The target is bacterial arsenate reductase: MTLYGLPTCSLCAAALKAFAAADIAVTFRDIRADPLTAEEWAPLIHEFGSTLIDRKSPAYRSLSAFLRESDTDAQLLANPVLMARPVITDGTRFTLGWDAPQQAAWGL

The starting binder is: DARKRYYFNKLLRFYIKAKEAFIEKAKELKRLVKEGKEEEAEKVERELEELSDLMTTLLRQMAAL

Every structure and every change in binding described here is computed by a prediction model, not measured.

Does K17->I/E47->P/L51->Y hurt binding? K17, on the binder's first helix, and L51, on its second, both rest against the target's F66, while the binder's E47 grazes target S64. Yes, predicted binding suffers badly, and the model cannot place the mutant with confidence. Proline may disrupt the second helix, but two neighbors of F66 change as well, so the blame cannot be assigned. The starting binder remains the working design.

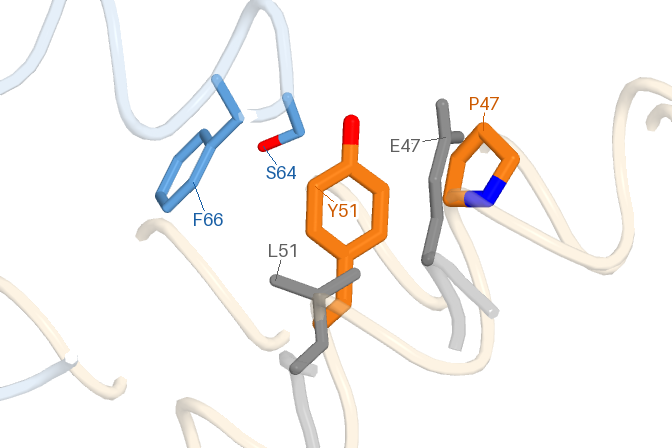
L51->Y and E47->P near target S64 and F66, with old side chains in gray, new ones in orange and target residues in blue. The close-ups each come from a single predicted structure, whose polar contacts are dashed; some don't hold up in repeat predictions, and the text doesn't count them.

Does K17->F/L54->G strengthen binding? The binder's K17 lies against target F66, and its L54, in the second helix, meets both F66 and A78. No, predicted binding gets far weaker, with no reliable pose. Glycine removes a hydrophobic side chain and tends to loosen helices, a plausible cause, although K17->F may contribute.

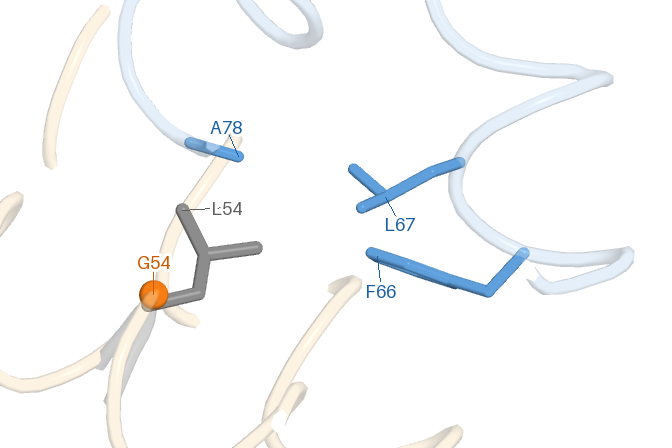
L54->G, laid onto the earlier design's pose, with target F66, L67 and A78.

Would R3->F/F14->Y/E50->K give a better binder? On the binder's first helix, R3 brushes target E39, and F14 contacts target F66, S70 and A74. On the second, E50 hydrogen-bonds to target S64 and leans on L67. No, the prediction is a much worse binder with no settled placement. Lysine cannot accept a hydrogen bond as glutamate does, which makes position 50 a suspect, but this mutant cannot separate the three swaps.

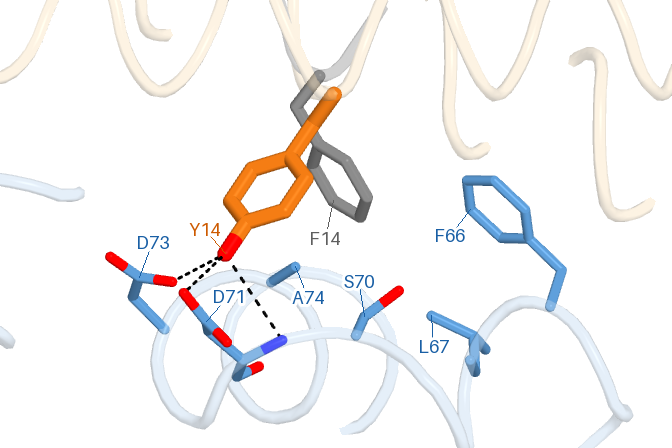
F14->Y among target F66, L67, S70, D71, D73 and A74.

Is E47->D harmful? The binder's E47, in the second helix, makes only glancing contact with S64 in a target loop. No, it is predicted to help, and this mutant becomes the working design. D47 still just grazes S64, but the binder's E50 gains a hydrogen bond to that serine's backbone. Meanwhile binder F14 loses touch with target S70, and binder L54 with target F66. Perhaps the shorter acid lets E50 settle more closely against the loop.

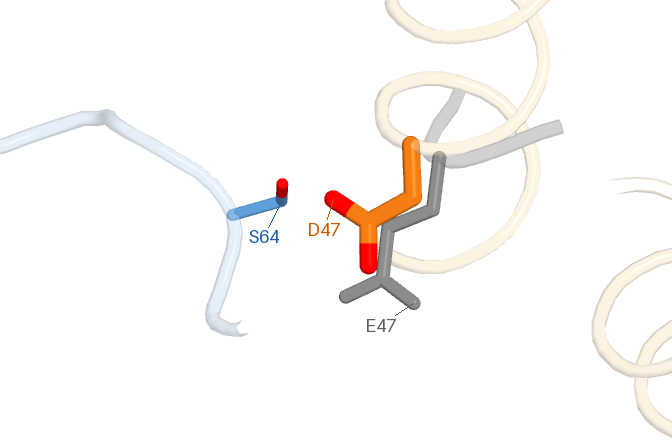
E47->D beside target S64.

Does F14->L/A18->R/E50->R tighten binding? The binder's F14 sits against target F66 and A74, its A18 against F66, and its E50 bonds to both the side chain and backbone of S64 while touching L67. No, computed binding is far weaker, and no convincing complex emerges. Arginine may crowd F66 at position 18 and cannot supply the acceptor oxygens lost at 50, while leucine offers less surface at 14. Any of these could matter.

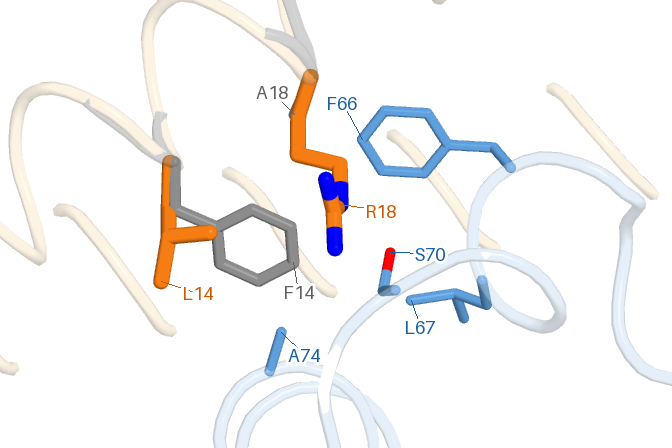
F14->L and A18->R, laid onto the earlier design's pose, with target F66, L67, S70 and A74.

Would Y7->F/F14->Y improve on the working design? Both sit in the binder's first helix, Y7 against target A38 and E39, and F14 against target F66 and A74. Yes, the model predicts a better binder, and both swaps carry forward. F7 adds contact with target A42. Y14 leaves F66, keeps A74, and hydrogen-bonds to target D71 and D73. A hydroxyl plausibly suits those aspartates, and a plain ring the alanines, though neither swap is tested alone. The earlier failure containing F14->Y therefore probably owes more to its companions.

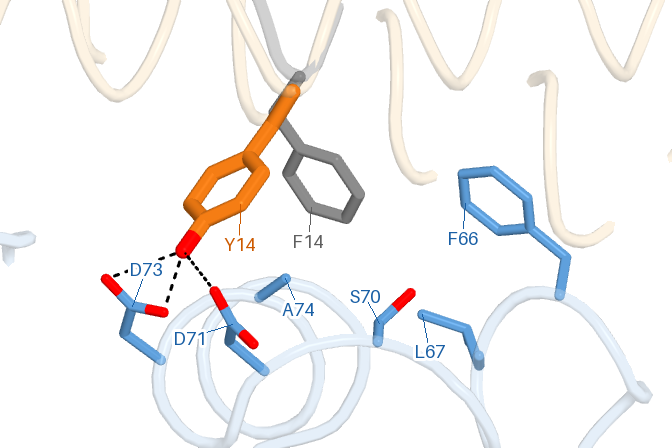
F14->Y with target F66, L67, S70, D71, D73 and A74.

Does binding suffer with A18->M/E50->S? The binder's A18 touches target F66, and its E50 holds target S64 by hydrogen bonds and rests on L67. Yes, the predicted loss is large, and the pose becomes uncertain. Serine can hydrogen-bond but is probably too short to reach as glutamate does, and methionine may not fit where alanine did.

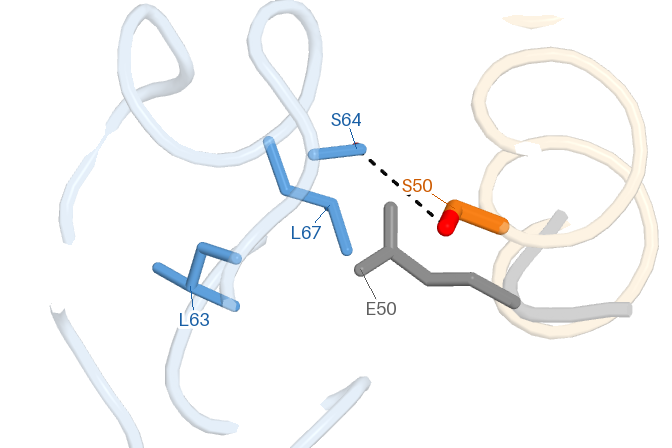
E50->S near target L63, S64 and L67.

Is binding stronger with K10->L/Q61->E? K10, in the binder's first helix, forms a salt bridge with target D73. Q61, late in the second, hydrogen-bonds to the backbone of target L36 and A38 and touches T37. No, it is predicted to weaken. L10 hardly reaches D73, and E61 keeps the T37 contact but loses the hydrogen bonds. Leucine has no charge, and glutamate lacks the amide's hydrogen-bond donor, so both losses make chemical sense, though their shares are unknown.

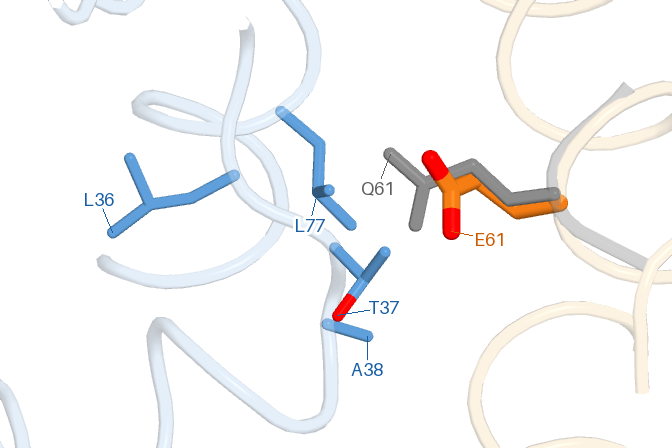
Q61->E with target L36, T37, A38 and L77.

Would F7->H/A18->G/E50->I make a better binder? The binder's F7 covers target A38, E39 and A42, its A18 meets F66, and its E50 bonds to S64. No, it is a far worse one in the prediction, with no dependable pose. Histidine is more polar than phenylalanine, glycine gives up a methyl group and helix stability, and isoleucine's side chain cannot hydrogen-bond. Every mutant that replaces E50 has fared badly, but always with other swaps alongside.

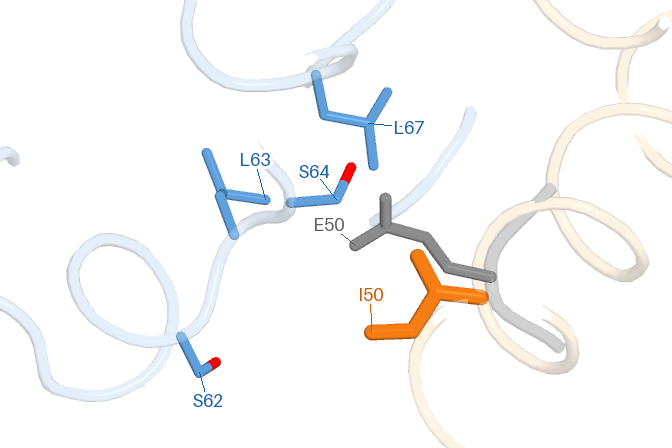
E50->I beside target S62, L63, S64 and L67.

Does Q61->Y on its own hurt? The binder's glutamine bonds to the backbone of target L36 and A38, with T37 against it. Yes, predicted binding falls sharply, and the model finds no trustworthy placement. Here a single swap is responsible. The likely reason is that a slender amide can both donate and accept hydrogen bonds along this backbone, in a geometry that a bulky ring with one hydroxyl cannot copy.

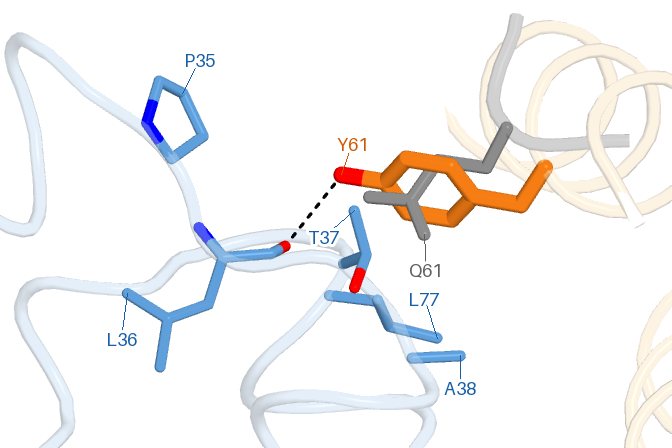
Q61->Y near target P35, L36, T37, A38 and L77.

Does L51->F/Q61->L strengthen the interaction? The binder's L51 lies on target F66, and its Q61 makes the backbone bonds to target L36 and A38. No, the modelled interaction is much weaker and the pose is unresolved. Leucine is close to glutamine in size but has no polar tip, so lost hydrogen bonds are a reasonable explanation. The larger ring at 51 may add to the damage.

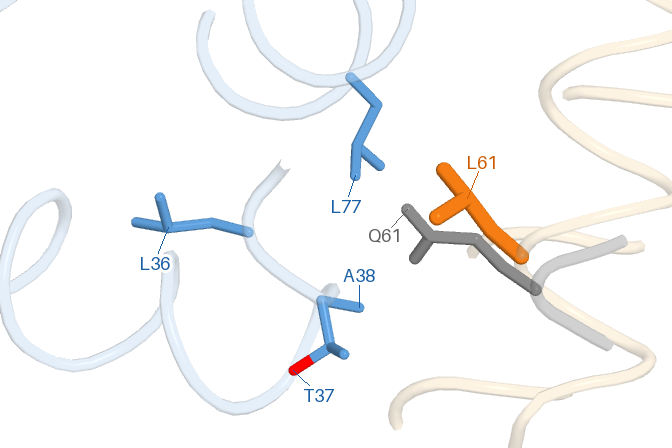
Q61->L with target L36, T37, A38 and L77.

Would F7->K/L11->F/T57->F be an improvement? The binder's F7 rests on target A38, E39 and A42. Its L11 skims target A38 and L77, and its T57 also skims L77. No, the computed result is far worse, without a credible complex. Lysine might seem a partner for E39, but it sacrifices the ring lying over two alanines, and the new phenylalanines may overfill the space near L77. These remain guesses.

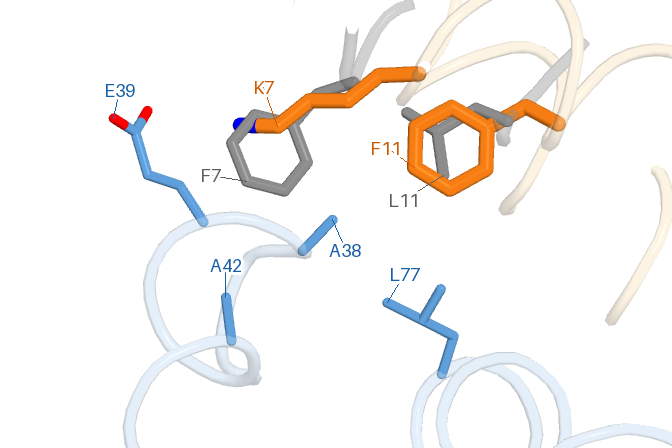
F7->K and L11->F with target A38, E39, A42 and L77.

Does Q61->I cost any binding? Again the binder's starting point is a glutamine bonded to the backbone of target L36 and A38. Yes, the predicted cost is severe, and the binder has no clear position on the target. Isoleucine's branched hydrocarbon offers the backbone no polar partner. All four replacements at 61 fit the inference that this site needs the amide itself.

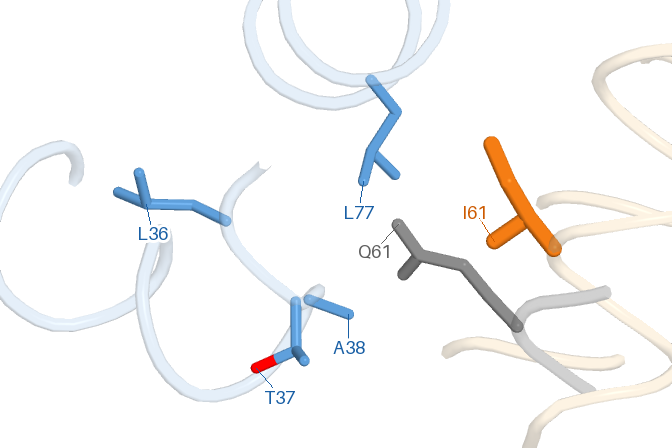
Q61->I beside target L36, T37, A38 and L77.

Does L54->M make binding stronger? In the working design, the binder's L54 has just target A78 as a partner. Yes, stronger binding is predicted, and M54 joins the working design. It keeps A78 and also reaches target F66 and L67. The longer, flexible side chain probably fills a hydrophobic space that leucine leaves partly empty.

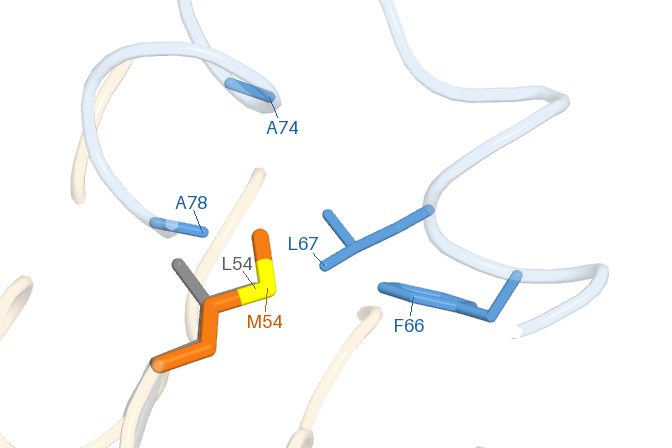
L54->M among target F66, L67, A74 and A78.

Would L51->F alone give a better binder? The binder's L51, one helical turn from M54, sits against target F66. No, the model predicts a worse one. F51 keeps F66 and adds contact with target S64, so the contacts do not explain the decline. The rigid ring may simply fit less comfortably than leucine.

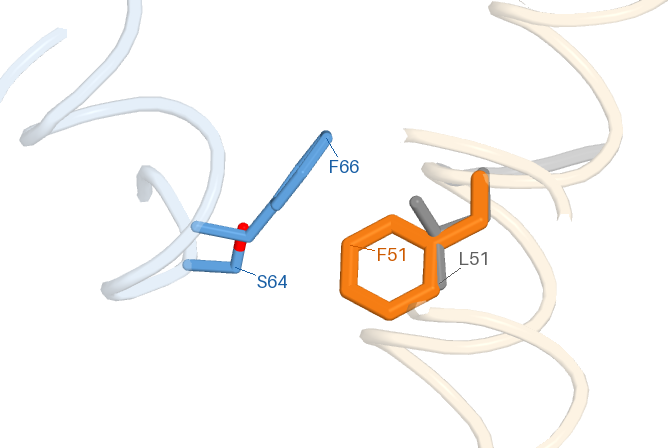
L51->F beside target S64 and F66.

Does K4->R/L58->F/L65->F hurt binding? The binder's K4 has no lasting target contact, its L58 grazes target L77, and its terminal L65 grazes target E39. Yes, binding is expected to suffer. R4 and F65 change little, while F58 presses on L77 and binder L11 gains contact with target A38. Elsewhere, binder K17 loses target F66, and binder E50 loses its bond to the S64 backbone. Added bulk at one end may pry the other end loose, though no swap is isolated.

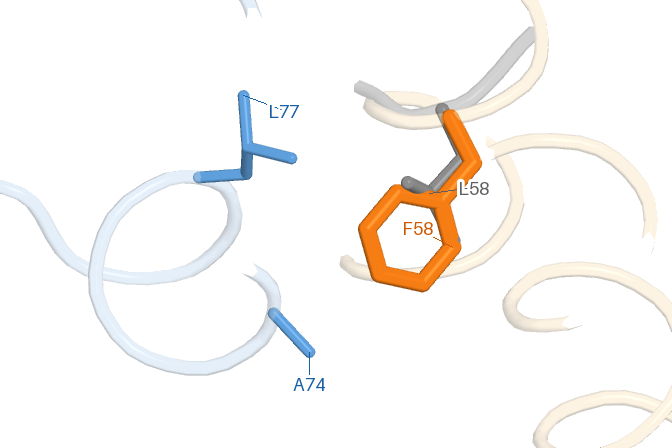
L58->F with target A74 and L77.

Does K17->E/A26->S/M54->F strengthen binding? The binder's K17 touches target F66, its A26 makes no steady contact, and its M54 meets target F66, L67 and A78. Yes, predicted binding improves, and all three swaps enter the working design. E17 still touches F66 despite the reversed charge, and S26 stays out of contact. F54 keeps methionine's partners and adds target A74. Fuller packing of this hydrophobic patch is a likely reason, but the gain belongs to the three together.

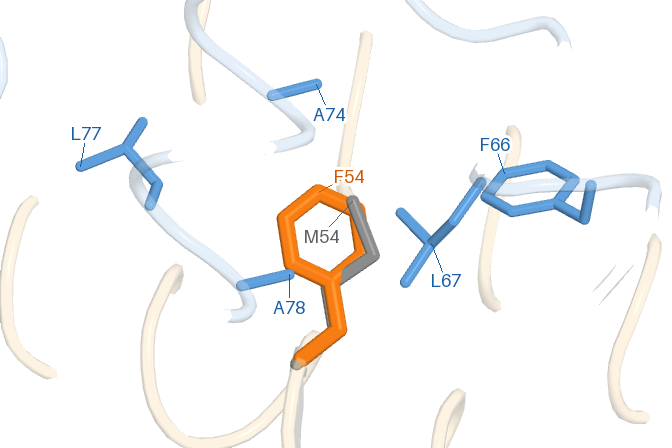
M54->F among target F66, L67, A74, L77 and A78.

Would E24->R/E38->T/D53->S yield a better binder? None of these binder residues, E24 in the first helix or E38 and D53 in the second, has a steady target contact. No, the prediction is an essentially equivalent binder, and the working design stays. The replacements make no steady contacts either, which probably explains why removing three negative charges matters so little.

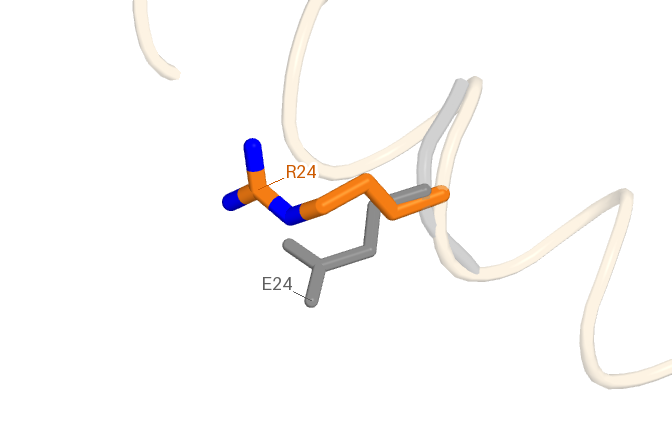
E24->R, with no target residue close enough to be drawn.

Does L58->Y harm binding? The binder's L58, in the second helix, now has no consistent target partner. Yes, predicted binding drops steeply. Y58 does touch target A74 and hydrogen-bond to its backbone, binder R13 and Y14 gain a salt bridge and packing, respectively, with target D71, and binder L65 meets target E39. But binder D47 and E50 lose their packing on target S64, and E50 loses its backbone bond there. As with F58, a ring here seems to shift the binder away from that loop, and the new contacts do not compensate.

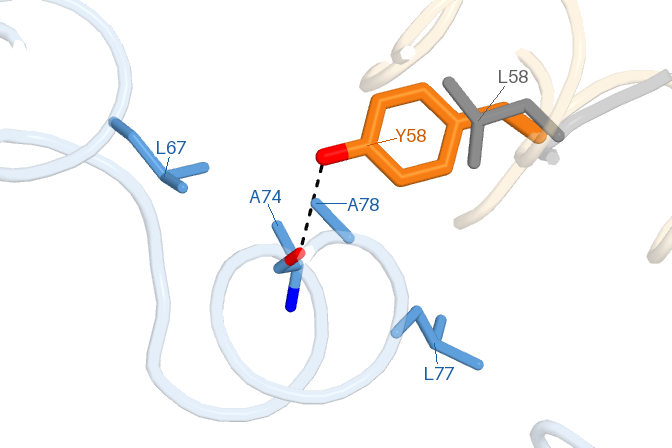
L58->Y with target L67, A74, L77 and A78.

The best design overall is therefore the working design carrying Y7->F/F14->Y/K17->E/A26->S/E47->D/L54->F. It has a confidently modelled interface and is predicted to bind far better than the starting binder.

Its sequence is: DARKRYFFNKLLRYYIEAKEAFIEKSKELKRLVKEGKEEEAEKVERDLEELSDFMTTLLRQMAAL

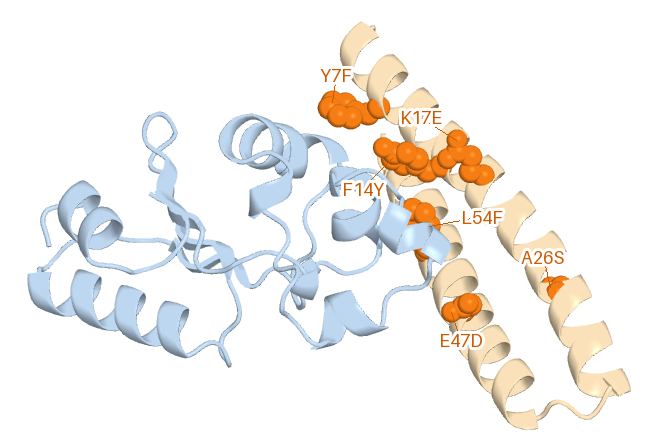
The whole final complex, with the target in pale blue, the binder in pale orange and side chains that differ from the start as orange spheres.

What, then, does this target want? The predictions favor a hydrophobic center around its F66, L67, A74 and A78. Binder position 54 does well with a large nonpolar side chain, methionine or, in the best design, phenylalanine. Position 51 prefers leucine to phenylalanine, and the small A18 and A21, together with E17, complete the surround of F66. Phenylalanine at binder position 7 covers target A38, E39 and A42, with binder R3 forming a salt bridge to E39.

Around that center, the predictions favor precisely placed polar groups. The clearest case is glutamine at binder position 61, facing the backbone of target L36 and A38. Glutamate at 50, with aspartate at 47, holds target S64. Tyrosine at 14 bonds to target D71 and D73, and lysine at 10 pairs with D73, although the evidence for 10, 14 and 50 comes from combined swaps.

The predictions argue against replacing Q61 or E50 and against aromatic rings at 51 or 58. Proline or glycine in the binder's helices appears only in mutants that fare badly, while positions 24, 38 and 53 look tolerant. Extra contacts are not favored when they come at the expense of the hydrogen bonds to the target's backbone.